User: The target is a phosphotyrosine protein phosphatase I domain-containing protein from Rhodobacterales: MRVLFICSSNLIRSPTAERHFANHPGIETLSAGIGADALRPLTAELIDWADLILTMEEGYADHVRERFADALGDTPMASLDVPDKFRRDAPELIALLEQQCAGWISGTGQQVR

The starting minibinder is: QRRKPRKPSPRERRRIEEERRRLRKRYRALFEELFEVPPGEISEDLRERIEELVEDMEDYLEEYGPYLDEDEYRGFRKIYDFFKEDLQ

Where do they meet?

Advisor: Binder helices 1 and 3 and a loop cover a mostly loop-built site. The target offers hydrophobic Leu11, Ile12, Pro15 and Leu39, acidic Asp37, Asp84 and Asp89, and basic Arg19, Arg87 and Arg88. Every structure and binding effect here is computed, not measured. Each design modifies the parent, the best binder so far.

User: Binder Glu36, Lys78 and Glu85 form salt bridges with target Arg19, Asp84 and Arg87, respectively. Before I order glutamate 36 to alanine, lysine 78 to arginine and glutamate 85 to valine, do they hurt binding?

Advisor: Yes, predicted binding suffers. Arg78 keeps its bridge, but Ala36 and Val85 make no steady contact. Several contacts with target Arg88 also go, which may be the cost.

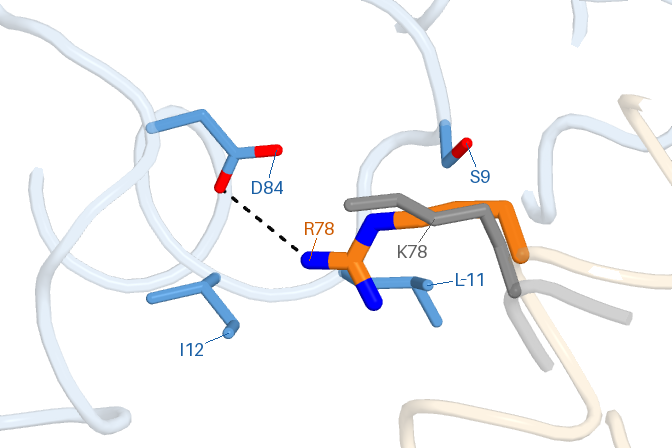
Lysine 78 to arginine near target Leu11 and Asp84, with the old side chain gray, the new orange and the target blue. Throughout, dashed lines are the polar contacts of just the one model drawn; the text goes by what most predictions agree on, which may be fewer bonds.

User: Binder Glu72 grazes target Ala36 and Asp37. Do glutamate 72 to asparagine and lysine 78 to methionine leave affinity intact?

Advisor: No, predicted affinity drops. Asn72 stays peripheral, while uncharged Met78 cannot pair with target Asp84, the likelier cause.

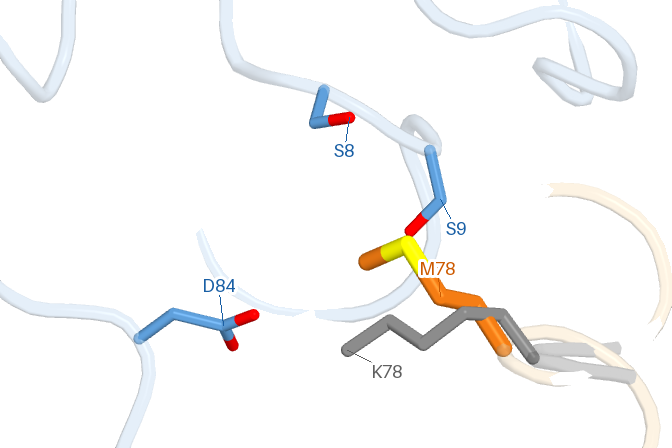
Lysine 78 to methionine near target Ser8, Ser9 and Asp84.

User: Binder Arg24 pairs with target Asp37. How would arginine 24 to isoleucine, with lysine 78 to arginine, change the interaction?

Advisor: It would weaken it greatly, the prediction says. Arg78 still bridges to target Asp84, but Ile24 hardly reaches Asp37, suggesting that this acid needs a long, basic partner.

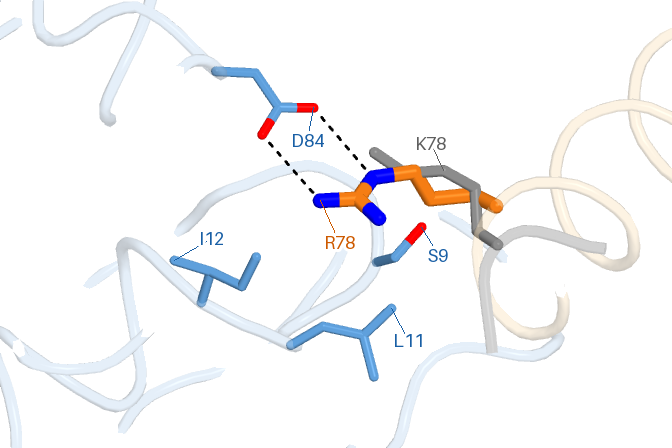
Lysine 78 to arginine beside target Leu11 and Asp84.

User: Binder Phe35 rests on target Pro15 and Arg19, and Asp71 skims Ala36. Do phenylalanine 35 to tyrosine and aspartate 71 to leucine hurt?

Advisor: Yes, predicted binding suffers badly. No reliable bound arrangement emerges, so contacts cannot explain why.

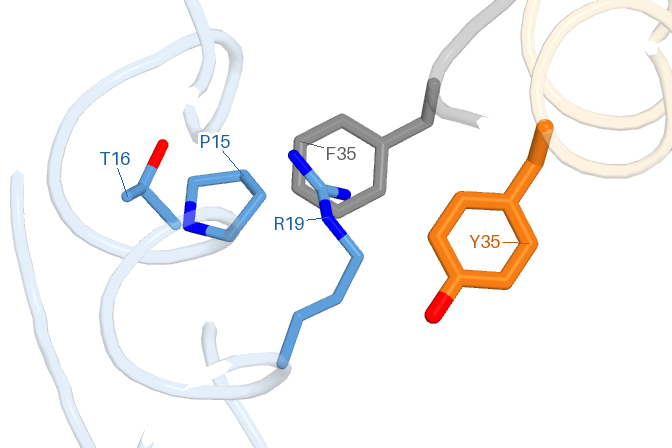
Phenylalanine 35 to tyrosine near target Pro15, Thr16 and Arg19.

User: Binder Tyr27 lies against target Leu39, and Phe82 against Leu11, Ile12 and Arg88. Does affinity survive tyrosine 27 to arginine and phenylalanine 82 to leucine?

Advisor: No, computed affinity falls sharply, and the binder's placement becomes uncertain. Removing aromatic rings from hydrophobic surfaces is a plausible cause.

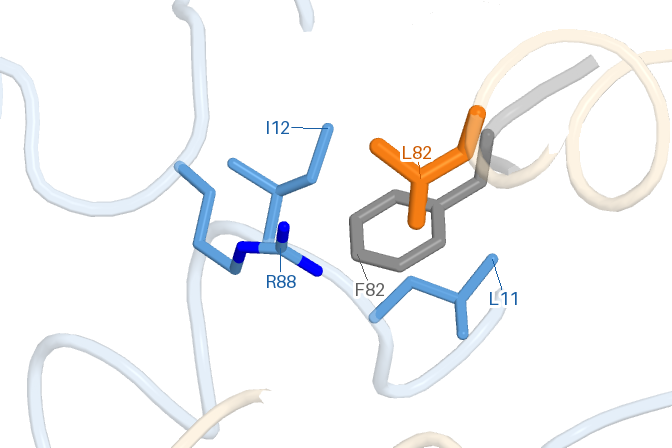
Phenylalanine 82 to leucine near target Leu11, Ile12 and Arg88.

User: Binder Pro39 touches target Arg88 and Asp89. How would phenylalanine 35 to tryptophan, proline 39 to valine and glutamate 72 to leucine change things?

Advisor: They would strengthen predicted binding, making this the new parent. Trp35 also reaches target Thr16 and Arg88, and its backbone hydrogen-bonds to Arg19. Val39, having the amide hydrogen proline lacks, bonds to target Asp89. Leu72 stays marginal, while binder Arg24 gains bonds to the target backbone. These gains may outweigh binder Glu36's lost bridge, though no substitution is isolated.

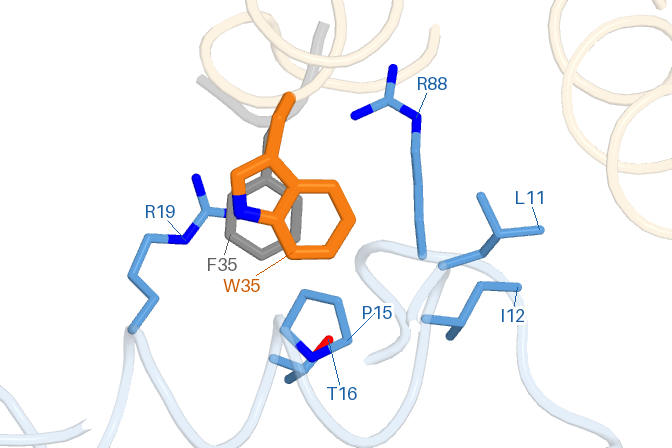
Phenylalanine 35 to tryptophan among target Pro15, Thr16, Arg19 and Arg88.

User: Before I order valine 39 to leucine and leucine 72 to tyrosine at those same spots, do they hurt?

Advisor: Yes, heavily, by prediction. Tyr72 meets target Ala36, but binder Leu39 loses Asp89, and binder Phe82 and Asp86 lose their packing and salt bridge with Arg88. The extra bulk may unseat that end.

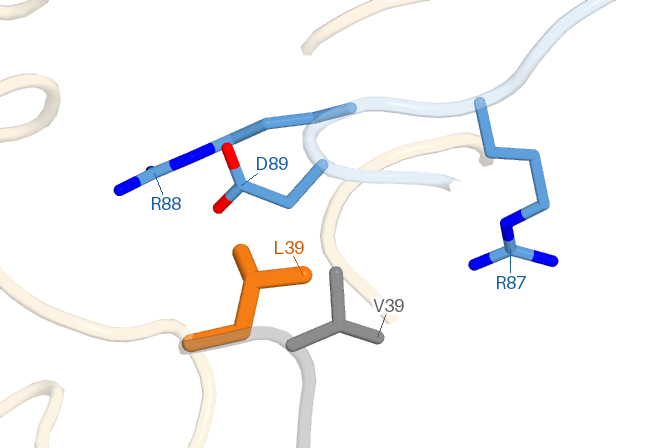
Valine 39 to leucine near target Arg87, Arg88 and Asp89.

User: Binder Arg28, like Tyr27, touches target Leu39, and it also bonds to that backbone. Do tyrosine 27 to arginine and arginine 28 to leucine preserve affinity?

Advisor: No, modelled affinity drops. Leu28 still touches target Leu39, but Arg27 turns to Asp37 and binder Arg24 loses its backbone bonds. The arginines may compete.

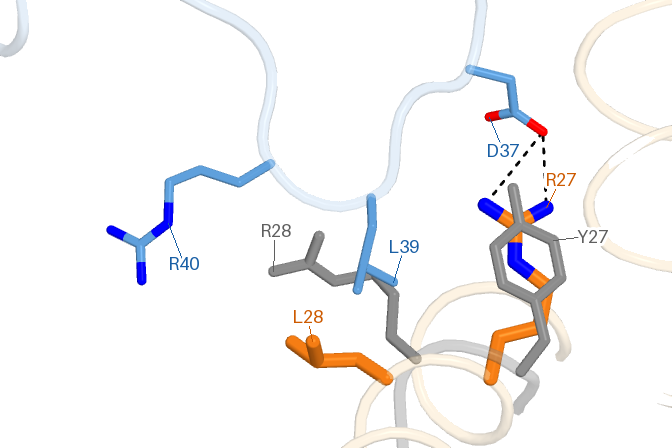
Tyrosine 27 to arginine and arginine 28 to leucine near target Asp37 and Leu39.

User: Binder Asp86 pairs with target Arg88. What would arginine 28 to isoleucine and aspartate 86 to glutamate do?

Advisor: They would strengthen the predicted interaction, and both carry forward. Ile28 only brushes target Leu39, and Glu86 keeps the bridge. Its longer reach may suit Arg88, but the contacts show no clear gain.

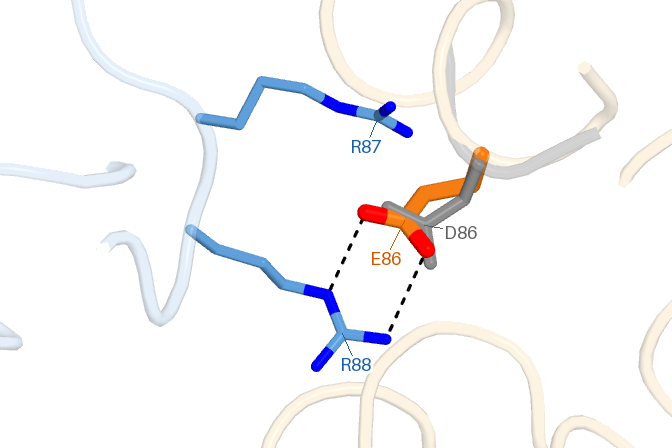
Aspartate 86 to glutamate beside target Arg87 and Arg88.

User: Back at target Leu39 and Pro15, do tyrosine 27 to isoleucine and tryptophan 35 to phenylalanine hurt?

Advisor: Yes, the predicted loss is large. Ile27 scarcely meets target Leu39, and Phe35 gives up Thr16 and Arg88. Reduced packing at either position could be responsible.

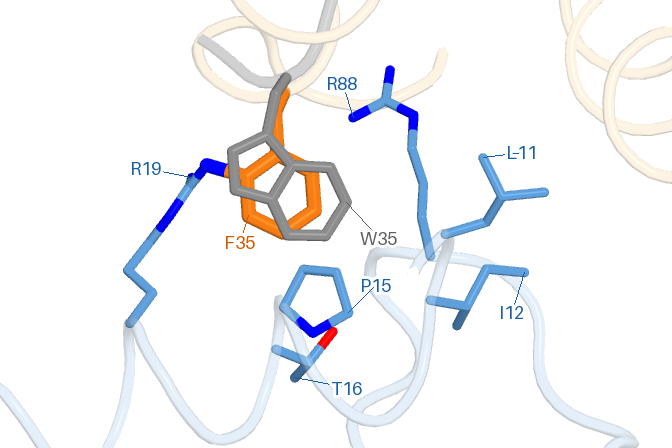
Tryptophan 35 to phenylalanine among target Pro15, Thr16, Arg19 and Arg88.

User: Binder Glu36 now just skims target Arg19, as Phe76 does Asp37. Is affinity intact after glutamate 36 to glutamine, valine 39 to proline and phenylalanine 76 to lysine?

Advisor: Yes, predicted affinity holds, and the parent stays. Gln36 has no steady partner, Pro39 sits on target Arg88 and Asp89 as valine does, and Lys76 bridges to Asp37 without net benefit.

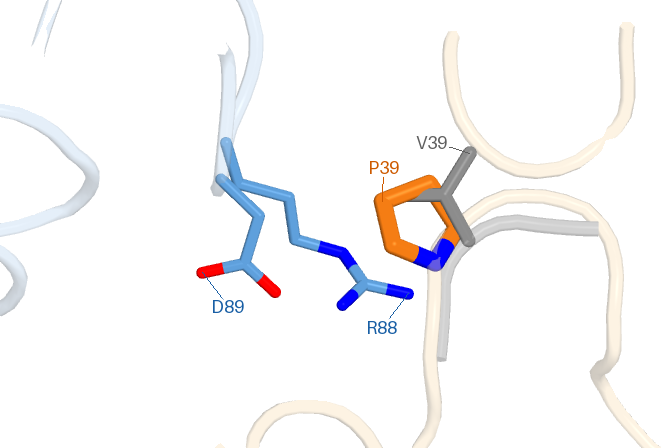
Valine 39 to proline beside target Arg88 and Asp89.

User: Binder loop residue Ile42 grazes target Arg88, which Phe82 and Glu86 hold. What about isoleucine 42 to lysine, phenylalanine 82 to valine and glutamate 86 to proline?

Advisor: They would greatly weaken modelled binding. Val82 keeps only target Leu11, while Lys42 and Pro86 touch nothing steadily. Releasing Arg88 probably matters, and proline may disturb helix 3.

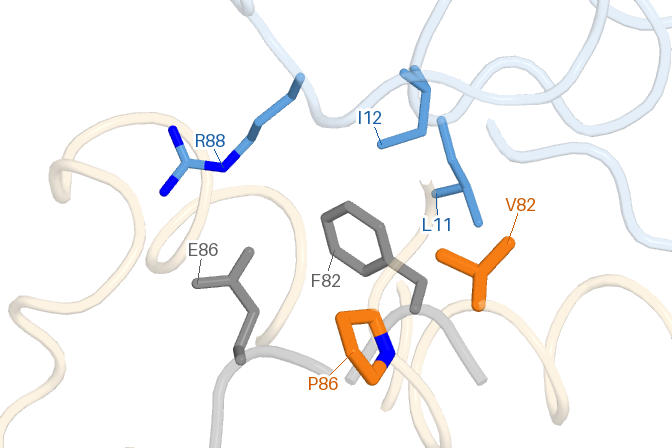
Phenylalanine 82 to valine and glutamate 86 to proline near target Leu11, Ile12 and Arg88.

User: Binder Arg20 pairs with target Asp37, and Phe31 covers Leu11 and Leu39. Do arginine 20 to leucine, phenylalanine 31 to tyrosine and tryptophan 35 to phenylalanine hurt?

Advisor: Yes, predicted binding suffers severely. Tyr31 adds a bond to target Leu11's backbone, but Leu20 abandons Asp37 and Phe35 covers less surface. Those losses may dominate.

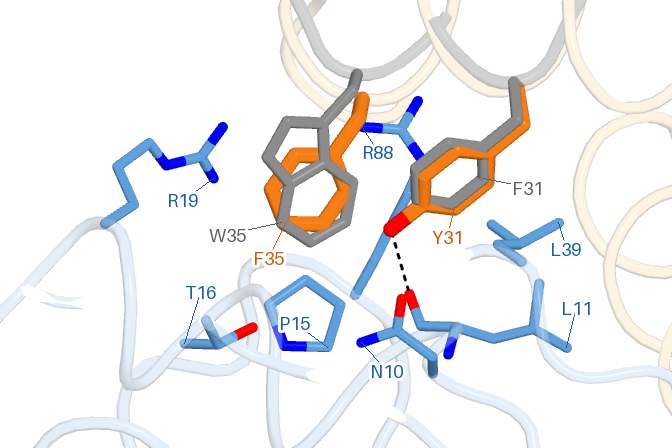
Tryptophan 35 to phenylalanine and phenylalanine 31 to tyrosine near target Leu11, Pro15, Arg19 and Leu39.

User: Binder Arg24 bonds to the backbone of target Asp37, Ala38 and Leu39. Does affinity withstand arginine 24 to methionine, lysine 78 to glutamine and glutamate 86 to glutamine?

Advisor: No, predicted affinity plunges, with no dependable complex. Each substitution removes an interface charge, so any could contribute.

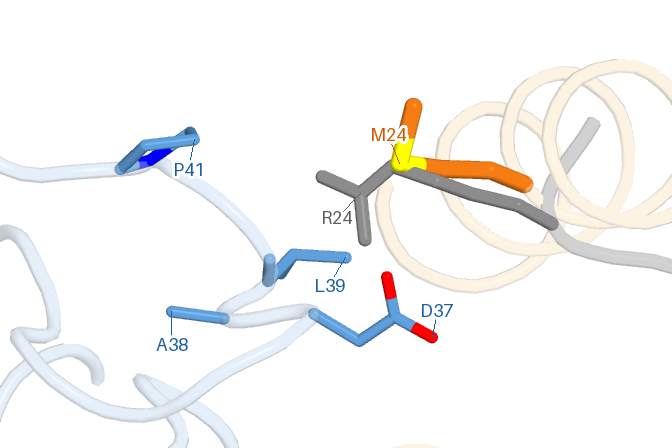
Arginine 24 to methionine near target Asp37, Ala38 and Leu39.

User: How would arginine 24 to lysine, with glutamate 36 to isoleucine, change the interaction?

Advisor: It would be far weaker in the model. Ile36 remains marginal, and Lys24 merely brushes target Ala38. Charge alone seems insufficient: arginine's branched tip can donate hydrogen bonds across a span that lysine cannot.

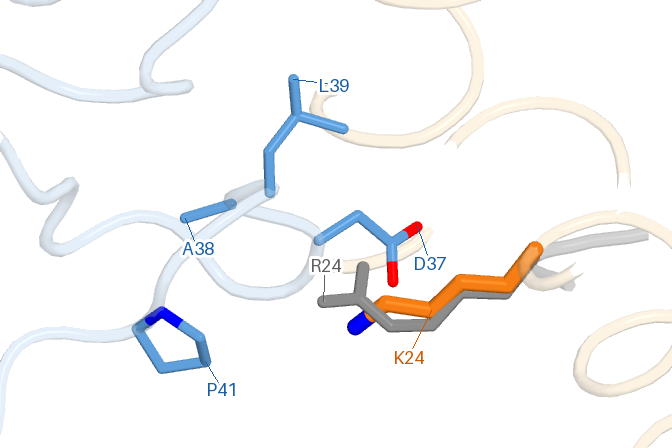
Arginine 24 to lysine near target Asp37, Ala38 and Leu39.

User: Do tryptophan 35 to aspartate, by target Arg19, and aspartate 71 to phenylalanine, by Ala36, hurt?

Advisor: No, they are predicted to be essentially neutral, so the parent stays. Asp35 bridges to target Arg19, and Phe71 settles on Gly35 and Ala36, perhaps offsetting the lost ring.

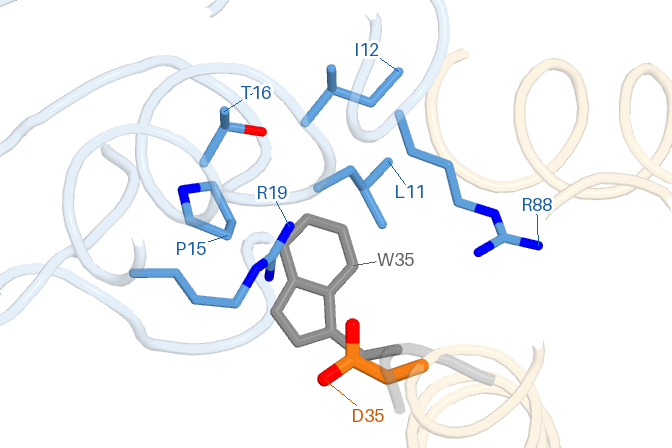
Tryptophan 35 to aspartate near target Pro15, Arg19 and Arg88.

User: Binder Gly75 and Phe76 skim target Asp37, and Glu85 pairs with Arg87. Do glycine 75 to alanine, phenylalanine 76 to threonine and glutamate 85 to glutamine leave affinity intact?

Advisor: Yes, computed affinity is about level, and the parent is unchanged. Ala75 meets target Ala36, Thr76 loses touch, and Gln85 still leans on Arg87, suggesting that bridge is dispensable.

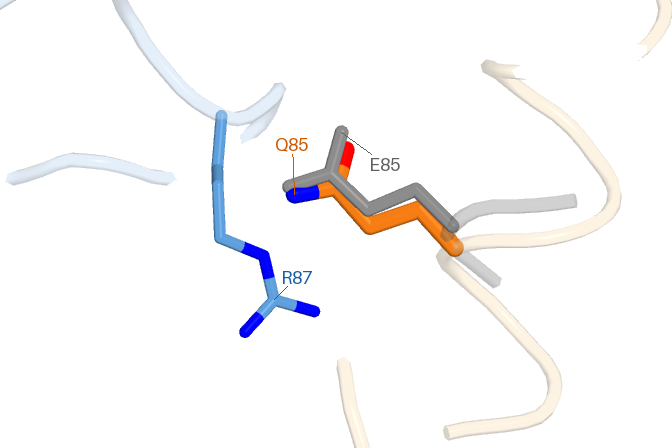
Glutamate 85 to glutamine beside target Arg87.

User: Binder Ile79 touches target Leu11. What would phenylalanine 76 to tyrosine, isoleucine 79 to valine and glutamate 86 to arginine do?

Advisor: They would sharply weaken predicted binding. Tyr76 makes no steady contact and Val79 retains target Leu11, but Arg86 puts positive charge beside Arg88, so repulsion is the likely cause.

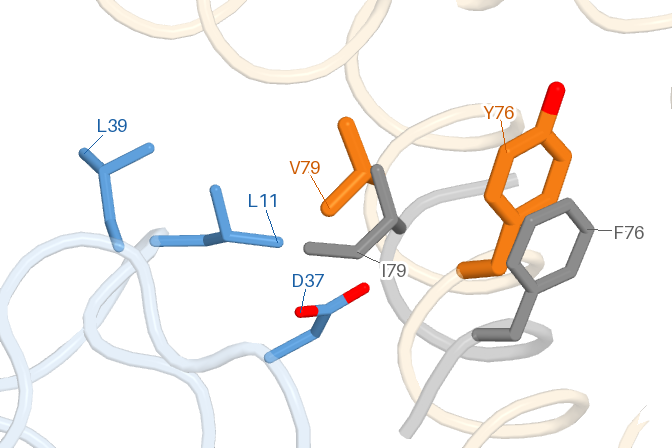
Isoleucine 79 to valine and phenylalanine 76 to tyrosine near target Leu11, Asp37 and Leu39.

User: Binder Lys25, in helix 1, has no steady target contact. Before I order lysine 25 to proline and glutamate 85 to glutamine, do they hurt?

Advisor: No, they are predicted to help, and both are kept. Pro25 stays off the target, and Gln85 rests on target Arg87 without a bridge. The contacts don't explain the gain, and proline usually strains a helix.

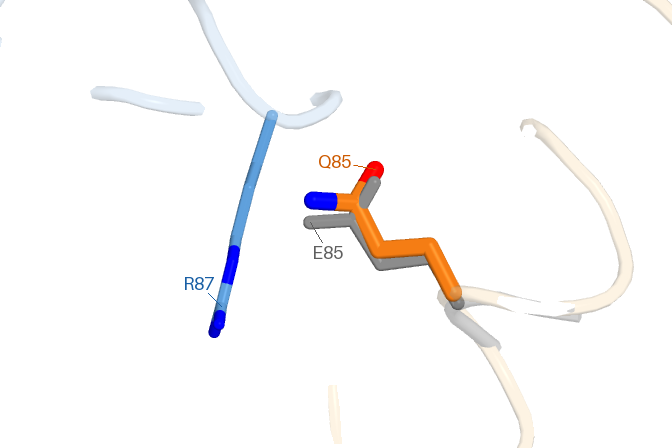
Glutamate 85 to glutamine against target Arg87.

User: Which design is best overall?

Advisor: That last one, predicted to bind far better than the start, with a confidently modelled interface: QRRKPRKPSPRERRRIEEERRRLRPRYIALFEELWEVPVGEISEDLRERIEELVEDMEDYLEEYGPYLDEDLYRGFRKIYDFFKQELQ

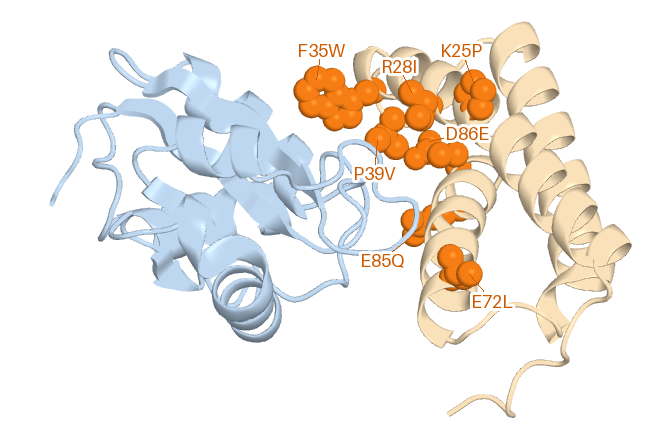
The final complex, with the target pale blue, the binder pale orange and side chains differing from the start as orange spheres.

User: What does this target want from a binder?

Advisor: The predictions favor binder Arg20 and Arg24 at target Asp37 and its loop, Lys78 at Asp84, and an acid at binder position 86 facing Arg88. Between these, binder Tyr27, Phe31, Ile79 and Phe82 cover target Leu39, Leu11 and Ile12. Binder position 35 suits tryptophan against target Pro15 and Arg19, though aspartate is tolerated alongside Phe71. Position 39 suits compact valine or proline, while 76 and 85 are more forgiving.

Since substitutions come in groups, individual roles are inferred. Still, the predictions argue against replacing binder Arg24, even with lysine, removing the rings at 27 or 82, or neutralizing or reversing the charges at 78 and 86.